Designing a minibinder for a putative MarR family regulator

The surface that the binder covers is almost entirely helical, with leucines, a tyrosine, a tryptophan and a methionine set among arginines and other polar side chains. It belongs to a putative MarR family transcriptional regulator from Actinomycetes, and the binder is a helical miniprotein of 63 residues.

Target sequence: MRRFQRQLKLLYRRVRRERPATEGRPLTDLQMLAALDRAAEPLRPSELADELDMARSNVASTLRSLEADGLIERRGDPTDGRKAFITISDSGRRMVTVARRGWLAWLQHAIDDELTAEEQDILLRAADLMQRLSELPESAALPR

Starting binder: YEEEFEALIEQGMTTDSPRIAREAVRRIVELLREHPELARDPRAALAYLIVVGGLGEMESSSS

A model of the two together, with the target as the first chain:
């Protein structure tokens, strides 16, 4: 089990390097846009900071940059920025979508080129096993 | 639901917060339970495992 976990960590690091759709933007920009894209309703900057577990000053700085680039929109009371609501723009949503698909496409390409059909079948069997374990009922004494 | 799954995988891959990564894993498990066809996709299975690996990286780096 420990070797498997170590190997997963190495693969995680490798795949993170294949995020070409960031176009040189900091990872925090993508994190913020993605959180806004997931939100069912517009968020206040303080709510976004809580959602991302980020310092308020970092959120404020990132929001200014994203707004300047047209990736987000502000709505609300023009006299009090704390009452503003933040939404992702169409351009911002497109950037998040492209980023998500970029590294998944890389992964699919790597799988097809580097793994045999039999090795790919092993991955499918692993997914079946994980699904079975994920379907176990919750125990009242589950560890934290 | 494919777009929702992709969003959760991206969240787990981009965050440096173990709290956020843990939440992503929890929600991915729920989504796979709701959509068994997604759980049979080898790309989706491997992406999920990678996010779990990322969570382990964040938690073990504190020790």
């Amino acid at each position: 089990m420990r070797r498997f976990q170590r190997q997963l960590k190495l693969l995680y690091r490798r795949v993170r390097r294949e995020r070409p759709a960031t176009e040189g933007r900091p990872l925090t920009d993508l994190q913020m846009l993605a959180a806004l894209d997931r939100a069912a309703e517009p968020l206040r900057p303080s709510e976004l900071a809580d959602e991302l577990d980020m310092a308020r000053s970092n959120v404020a700085s990132t929001l200014r940059s994203l707004e300047a680039d047209g990736l987000i929109e502000r709505r609300g009371d023009p006299t009090d920025g704390r009452k503003a609501f933040i939404t992702i723009s169409d351009s911002g949503r497109r950037m998040v979508t492209v980023a998500r698909r970029g590294w998944l496409a890389w992964l699919q390409h790597a799988i097809d080129d580097e793994l045999t059909a039999e090795e790919q079948d092993i991955l499918l069997r692993a997914a079946d096993l994980m699904q079975r374990l994920s379907e176990l009922p919750e125990s009242a004494a589950l560890p934290r | 639901y494919e777009e929702e799954f992709e969003a959760l995988i991206e969240q787990g891959m981009t965050t440096d917060s173990p709290r956020i990564a843990r939440e992503a894993v929890r929600r991915i498990v729920e989504l796979l339970r709701e959509h068994p066809e997604l759980a049979r996709d080898p790309r989706a299975a491997l992406a999920y495992l990678i996010v779990v690996g990322g969570l382990g990286e964040m938690e073990s780096s504190s020790s």

Every structure and every verdict on binding here is computed, and none is measured. Each design makes its substitutions in the best design so far, which at first is the starting binder.

1. True or false: the E6Q, E10R, P42N variant is predicted to bind the target less tightly than the starting binder does. True, and it has no reliable modelled pose. In the starting binder, Glu6 and Pro42 rest on target Leu104 and Leu124, while Glu10, in helix 1, forms a salt bridge with target Arg100. Reversing that charge plausibly turns attraction into repulsion, though the other substitutions may share the blame.

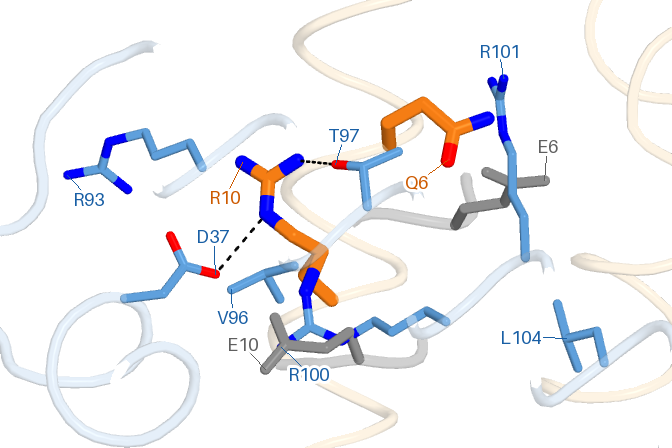
E10R and E6Q near target Arg100, Arg101 and Leu104, with old side chains in gray, new ones in orange and target residues in blue. Throughout, dashed lines are the polar contacts of just the one model drawn; the text counts only contacts that most of the models share.

2. What should Q11D, M13K, L46F and G54S do to complex formation? It is predicted to be disfavoured, and the binder's position is uncertain. Binder Gln11 originally hydrogen-bonds to target Arg38, and Gly54 only grazes the target. Binder Met13 and Leu46 occupy greasy sites, by target Trp103 and Leu107 respectively, where a charged lysine or a bulkier phenylalanine may fit poorly.

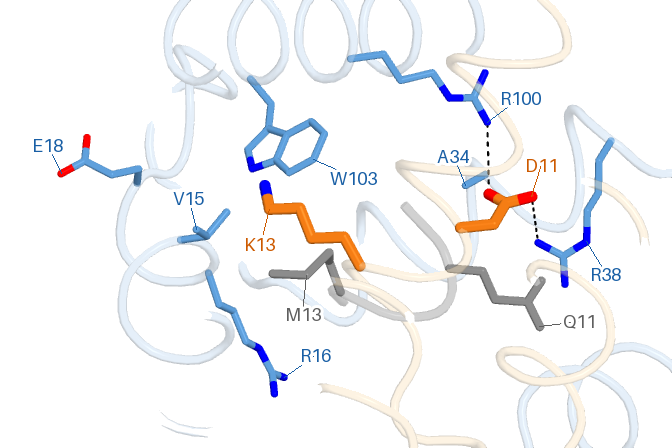
M13K and Q11D beside target Val15, Arg16, Arg38 and Trp103.

3. Would you say the binder attaches better after T14D, R19I, R33Y and G53L? No, it is predicted to attach less well, with no dependable pose to inspect. Binder Thr14 starts against target Leu27 and Gln31, where a carboxylate could be costly to bury, and Arg33 hydrogen-bonds to the backbone of target Ser134. Binder Arg19 and Gly53 make only glancing contact. The cause cannot be singled out.

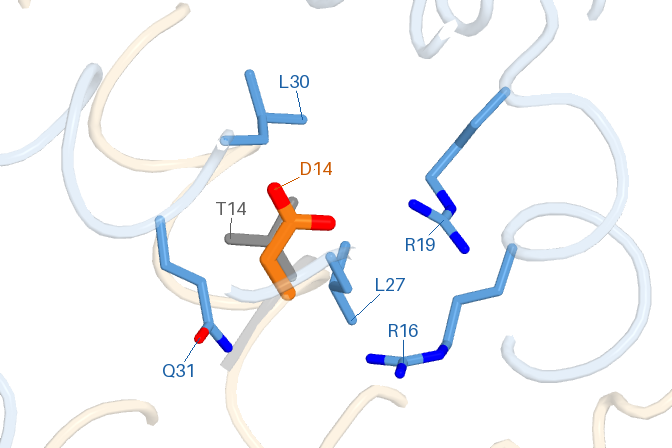
T14D, laid onto the earlier design's pose, near target Leu27, Leu30 and Gln31.

4. True or false: with V29E and L49M, the modelled binding is weaker than that of the best design so far. False; it is predicted to be far tighter, and both substitutions are carried forward. In binder helix 2, Val29 merely leans on target Ser134, whereas Glu29 hydrogen-bonds to it and makes a backbone hydrogen bond with Gln131, despite the like charge of nearby target Glu135. In helix 4, Leu49 reaches target Met130, but the longer, flexible Met49 also covers Leu123, Ala126 and Ala127. Better polar pairing and fuller packing may both contribute.

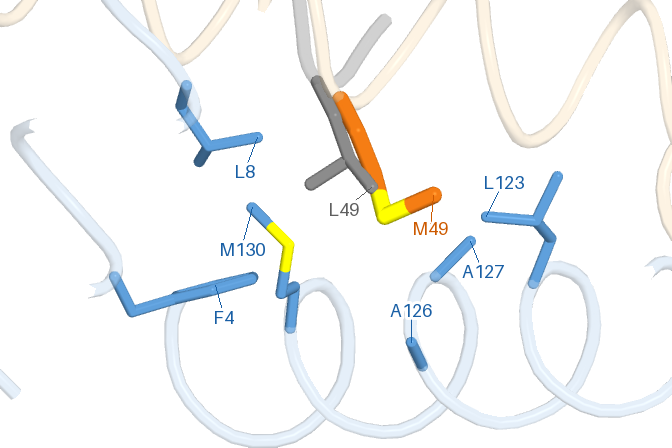
L49M among target Leu123, Ala126, Ala127 and Met130.

5. Predict the effect of E6D and Y48T on complex formation. It is computed to be strongly disfavoured. Binder Asp6 keeps the contact with target Leu104 and adds Arg100. In helix 4, however, Tyr48 lies across target Ala127 and Gln131, and the short threonine finds no lasting partner. Binder Glu29 also lets go of Gln131, so the loss probably lies on this side of the interface.

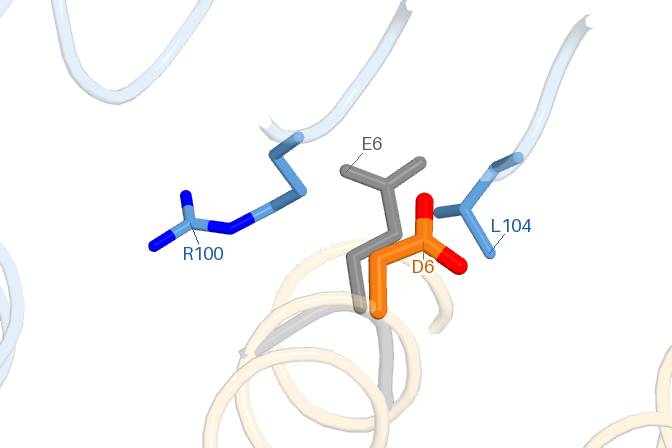
E6D beside target Arg100 and Leu104.

6. Do E10L, E29V and M49L make the binder attach better than before? No, the prediction is that it attaches less well. Binder Leu10 trades salt bridges with target Arg38 and Arg100 for packing that takes in Ala34. The other substitutions restore the starting residues: Val29 hardly reaches target Ser134, and Leu49 retreats to Met130 alone. Undoing the earlier gain could explain the result without any harm from Leu10.

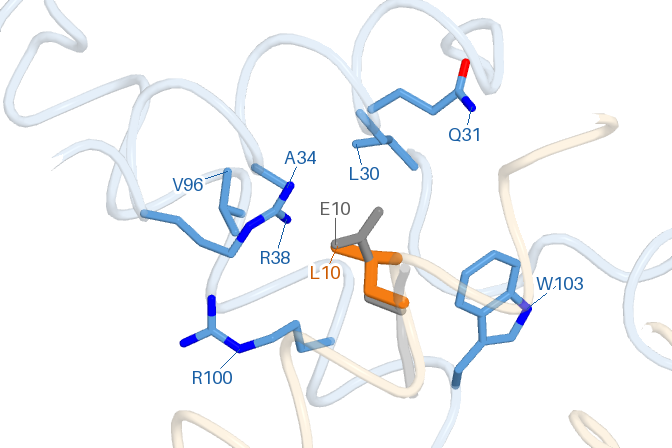
E10L near target Ala34, Arg38, Arg100 and Trp103.

7. True or false: the E10L, M13L, I20V, L32F variant is expected to bind less tightly than the best design so far. False; predicted binding is roughly equal, and the substitutions are not kept. Binder Leu10 gives up the salt bridges and sits on target Ala34 and Trp103, while Leu13 holds most of methionine's contacts. In helix 2, Val20 still meets target Leu52, and Phe32 leans more fully on target Gln131. Gains and losses may cancel.

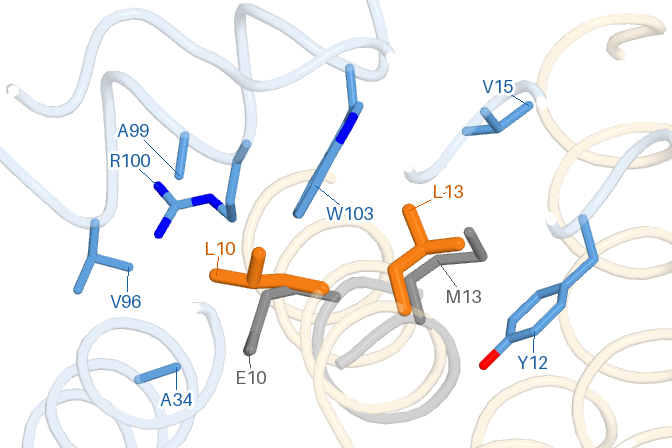
M13L and E10L with target Tyr12, Val15, Ala34 and Trp103.

8. How will complex formation respond to D16L, R33Q and Y48W? It is predicted to suffer greatly. The binder's loop residue Asp16 and its helix 2 residue Arg33 form salt bridges with target Arg16 and Glu135, and their neutral replacements lose both. Binder Trp48 keeps target Ala127 but lies against Met130 in place of Gln131, which Glu29 also releases. A larger ring apparently cannot make up for the lost polar contacts.

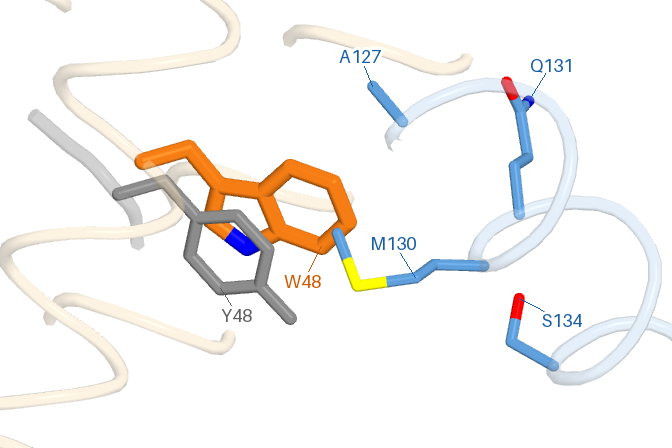
Y48W beside target Ala127, Met130 and Gln131.

9. Can you say whether E6A, I50A and S60E improve attachment? Yes, the binder is predicted to attach better, and this becomes the best design so far. Binder Ala6 still meets target Leu104 and adds Arg100. In helix 4, Ala50 keeps target Leu11 and exchanges Tyr12 and Leu107 for Val15, while Glu60 turns serine's hydrogen bond to target Lys9 into a salt bridge. The charge pair may help, and the smaller side chains may let the helices settle, since binder Phe5 and Pro42 also gain contacts.

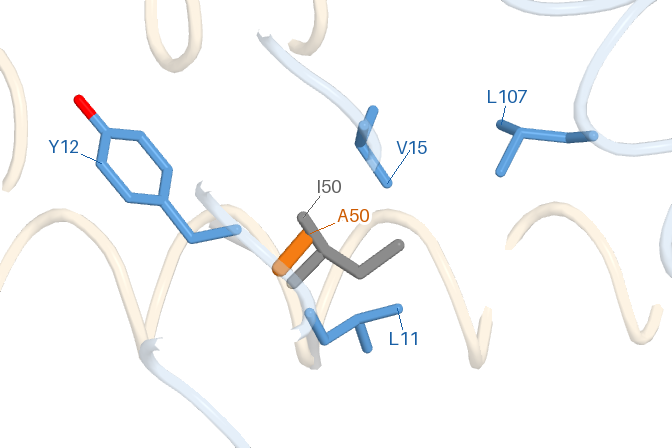
I50A among target Leu11, Tyr12, Val15 and Leu107.

10. True or false: E29L, R33A and Y48L weaken the predicted binding. True, the modelled complex is less tight. Binder Glu29 and Tyr48 engage target Gln131, and Arg33 pairs with target Glu135. Their replacements at most brush the target. This polar stretch seems to need side chains that can both reach it and form hydrogen bonds.

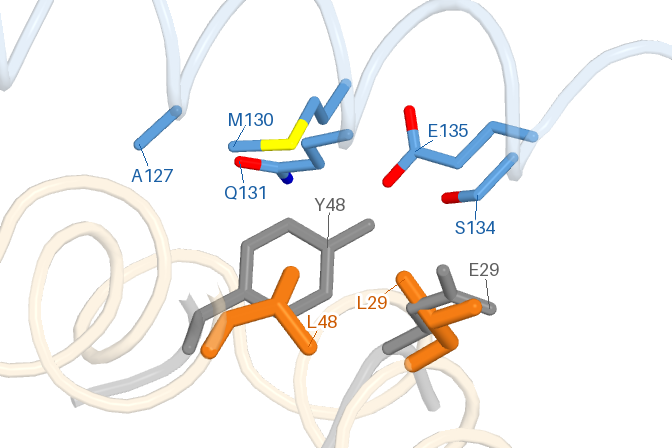
Y48L and E29L near target Met130, Gln131, Ser134 and Glu135.

11. What do you expect of complex formation after E10A, M13I, S17L and E60F? It is predicted to be heavily disfavoured, and the model cannot place the binder with confidence. Binder Glu10 and Glu60 supply salt bridges, Ser17 hydrogen-bonds to target Asp53, and Met13 nestles against target Tyr12 and Trp103. The replacements cannot make those polar side-chain bonds, and isoleucine changes the shape at 13, so several losses may add up.

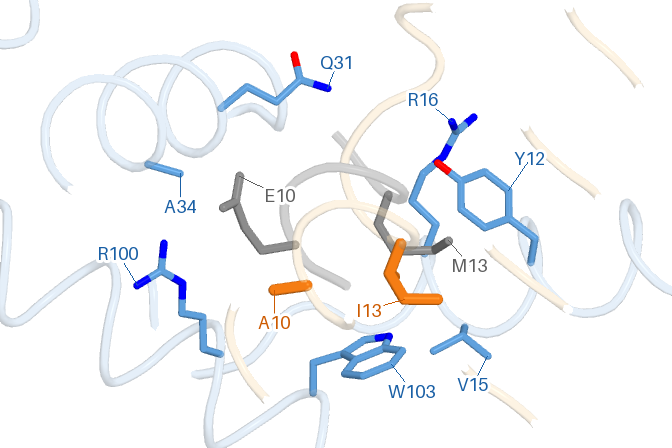
M13I and E10A near target Tyr12, Ala34, Arg100 and Trp103.

12. Does the binder hold on better with A7D, M13L and G56I? Yes, it is predicted to, and all three are carried forward. In helix 1, Ala7 only touches target Arg100, whereas Asp7 forms salt bridges with both Arg38 and Arg100. Binder Leu13 packs much as methionine does. In helix 4, Ile56 reaches target Gln5 and Lys9, where glycine offers almost nothing. The added charge pairing and packing are the likely gains, and they come despite binder Asp16 losing its salt bridge.

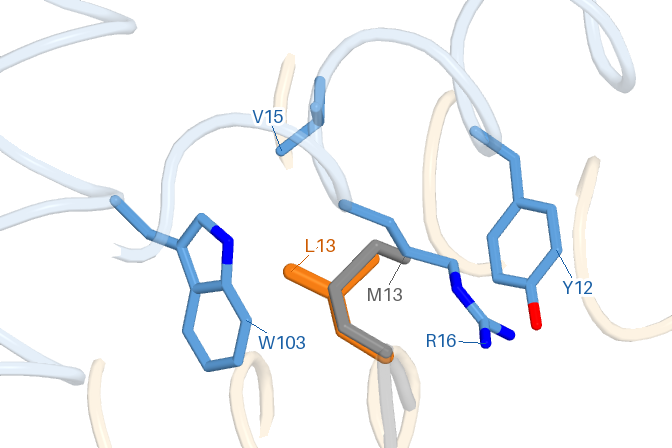
M13L among target Tyr12, Val15, Arg16 and Trp103.

13. True or false: the E10L, L32F, R43Q, S61R variant has lower predicted affinity than the best design so far. False; it is predicted to bind more tightly and takes over the lead. Binder Leu10 drops the salt bridge to target Arg38 and packs against Ala34, Ala99 and Arg100. Binder Phe32 settles on target Gln131, Gln43 gains a hydrogen bond to the backbone of target Leu104, and position 61 still has no stable contact. E10L and L32F also appear in design 7, with no net gain. Perhaps Asp7, now pairing with the arginines, frees position 10 to be hydrophobic, or perhaps Gln43 makes the difference.

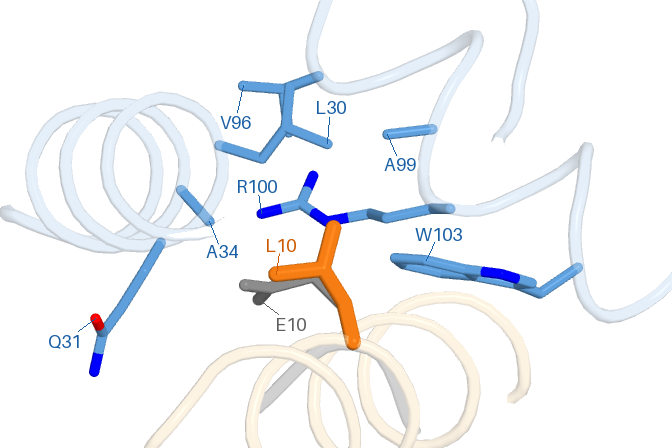
E10L beside target Ala34, Ala99, Arg100 and Trp103.

14. Predict how R33H and V52P affect complex formation. It is computed to be much less favourable. Binder His33 replaces the salt bridge to target Glu135 with hydrogen bonds to Gln131 and Glu135, and Pro52 touches target Met130 as valine does. But proline lacks the backbone NH that a helix needs, and it may distort helix 4, where neighbouring Tyr48 and Met49 each lose some packing.

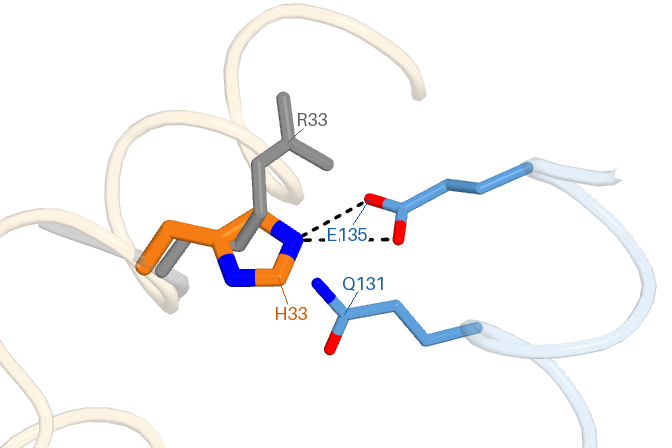
R33H facing target Gln131 and Glu135.

15. Would L13I, S17D, E29K and L46D leave the binder better attached? No, it is predicted to attach far less well. Binder Ile13 loses target Trp103, and Asp17 puts a negative charge by target Asp53 in place of a hydrogen bond. Binder Lys29 finds a salt bridge with target Glu138 but abandons Gln131 and Ser134. Of the target's Leu11, Leu107, Ile111 and Leu123, binder Asp46 keeps only Ile111, and a charge in that oily site is probably expensive.

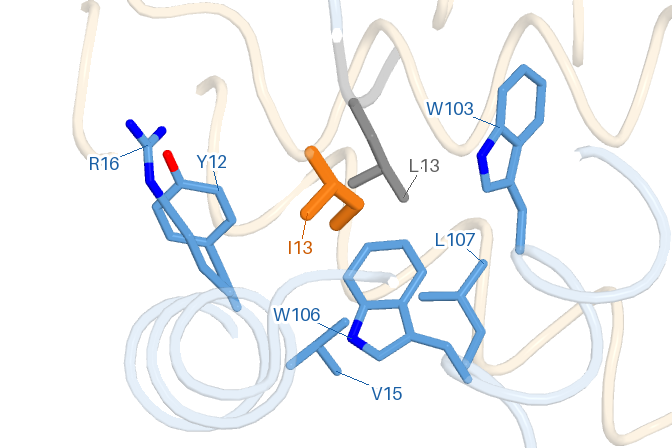
L13I among target Tyr12, Val15, Arg16 and Trp103.

16. True or false: L13F, P42L and I56M loosen the modelled binding. True, the variant is predicted to bind less tightly. Binder Phe13 keeps leucine's partners, Leu42 adds target Leu123, and Met56 adds target Leu8, so the local contacts do not explain the drop. Elsewhere, binder Glu29 loses its hold on target Gln131 and Ser134, which hints that the extra bulk shifts the fit.

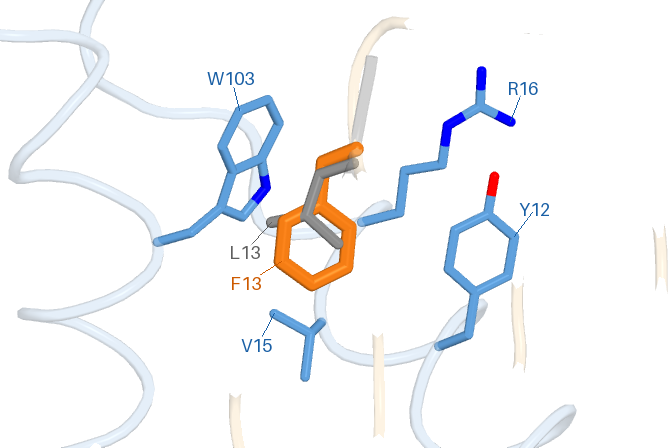
L13F against target Tyr12, Val15, Arg16 and Trp103.

17. What happens to complex formation with L13W, A45L and E57D? It is predicted to be disfavoured. Binder Trp13 reaches target Leu107 but stops packing against Tyr12 and Arg16, and nearby binder Ile9 and Leu10 lose contacts, as if crowded out. In helix 4, Leu45 exchanges target Leu124 for Leu123 and Ala127. The shortened Asp57 keeps its salt bridge with target Arg13 but no longer reaches Tyr12.

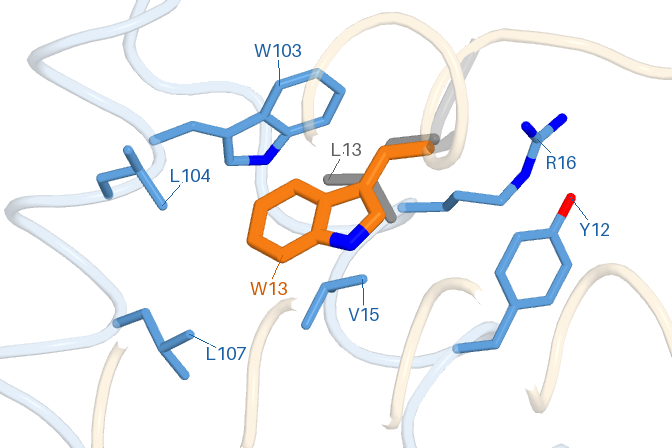
L13W near target Tyr12, Val15, Trp103 and Leu107.

18. Could you say whether the binder attaches better after D7Q and E57W? No, it is expected to attach less well. Binder Gln7 still lies against target Arg38 and Arg100, and Trp57 against target Lys9 and Tyr12, but the salt bridges to Arg38, Arg100 and Arg13 are gone. Packing alone seems a poor replacement for charge pairing here.

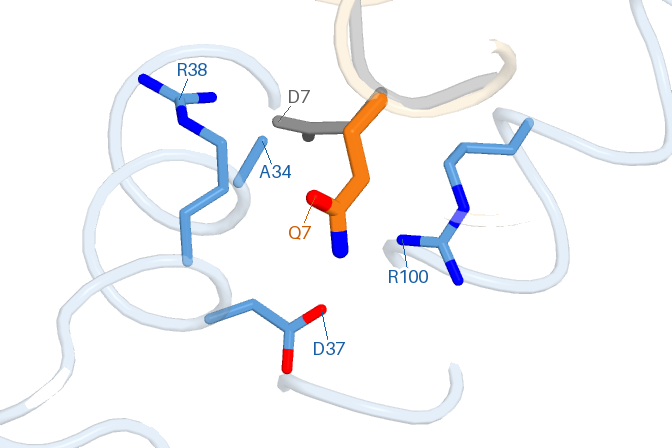
D7Q beside target Arg38 and Arg100.

The best overall is design 13, which gathers the substitutions of designs 4, 9, 12 and 13. It has a confidently modelled interface and is predicted to bind far better than the starting binder.

Final binder: YEEEFADLILQGLTTDSPRIAREAVRRIEELFREHPELARDPQAALAYMAVVGGLIEMEERSS

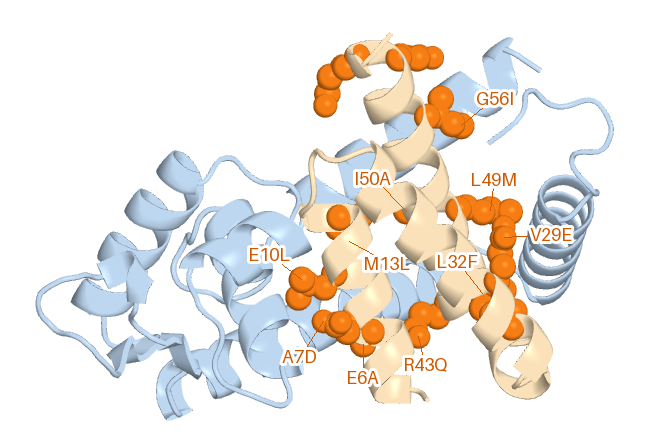
The final complex, with the target in pale blue, the binder in pale orange and side chains that differ from the start as orange spheres.

What, then, does this target want? Because the substitutions come in groups, the evidence for any single position is indirect. The predictions favour a well-fitted hydrophobic centre: leucine or methionine at binder position 13 against target Tyr12, Val15 and Trp103, Leu46 by target Leu107 and Ile111, and Met49 reaching from target Leu123 to Met130. Alanine suffices at binder positions 6 and 50, leucine suits 10 when Asp7 is present, and Ile56 adds packing on target Gln5 and Lys9.

Around that centre they favour complementary polar groups. Binder Asp7 faces target Arg38 and Arg100, Glu57 and Glu60 face target Arg13 and Lys9, and Arg33 faces target Glu135. Binder Glu29 and Ser17 hydrogen-bond to target Ser134 and Asp53 respectively, and Tyr48 covers the target helix around Ala127.

The designs predicted to fare worse suggest what to avoid: charges at binder positions 13 and 46, isoleucine or large rings at 13, a positive charge at 10, an acid at 17, proline at 52, and replacing Glu29, Arg33 or Tyr48.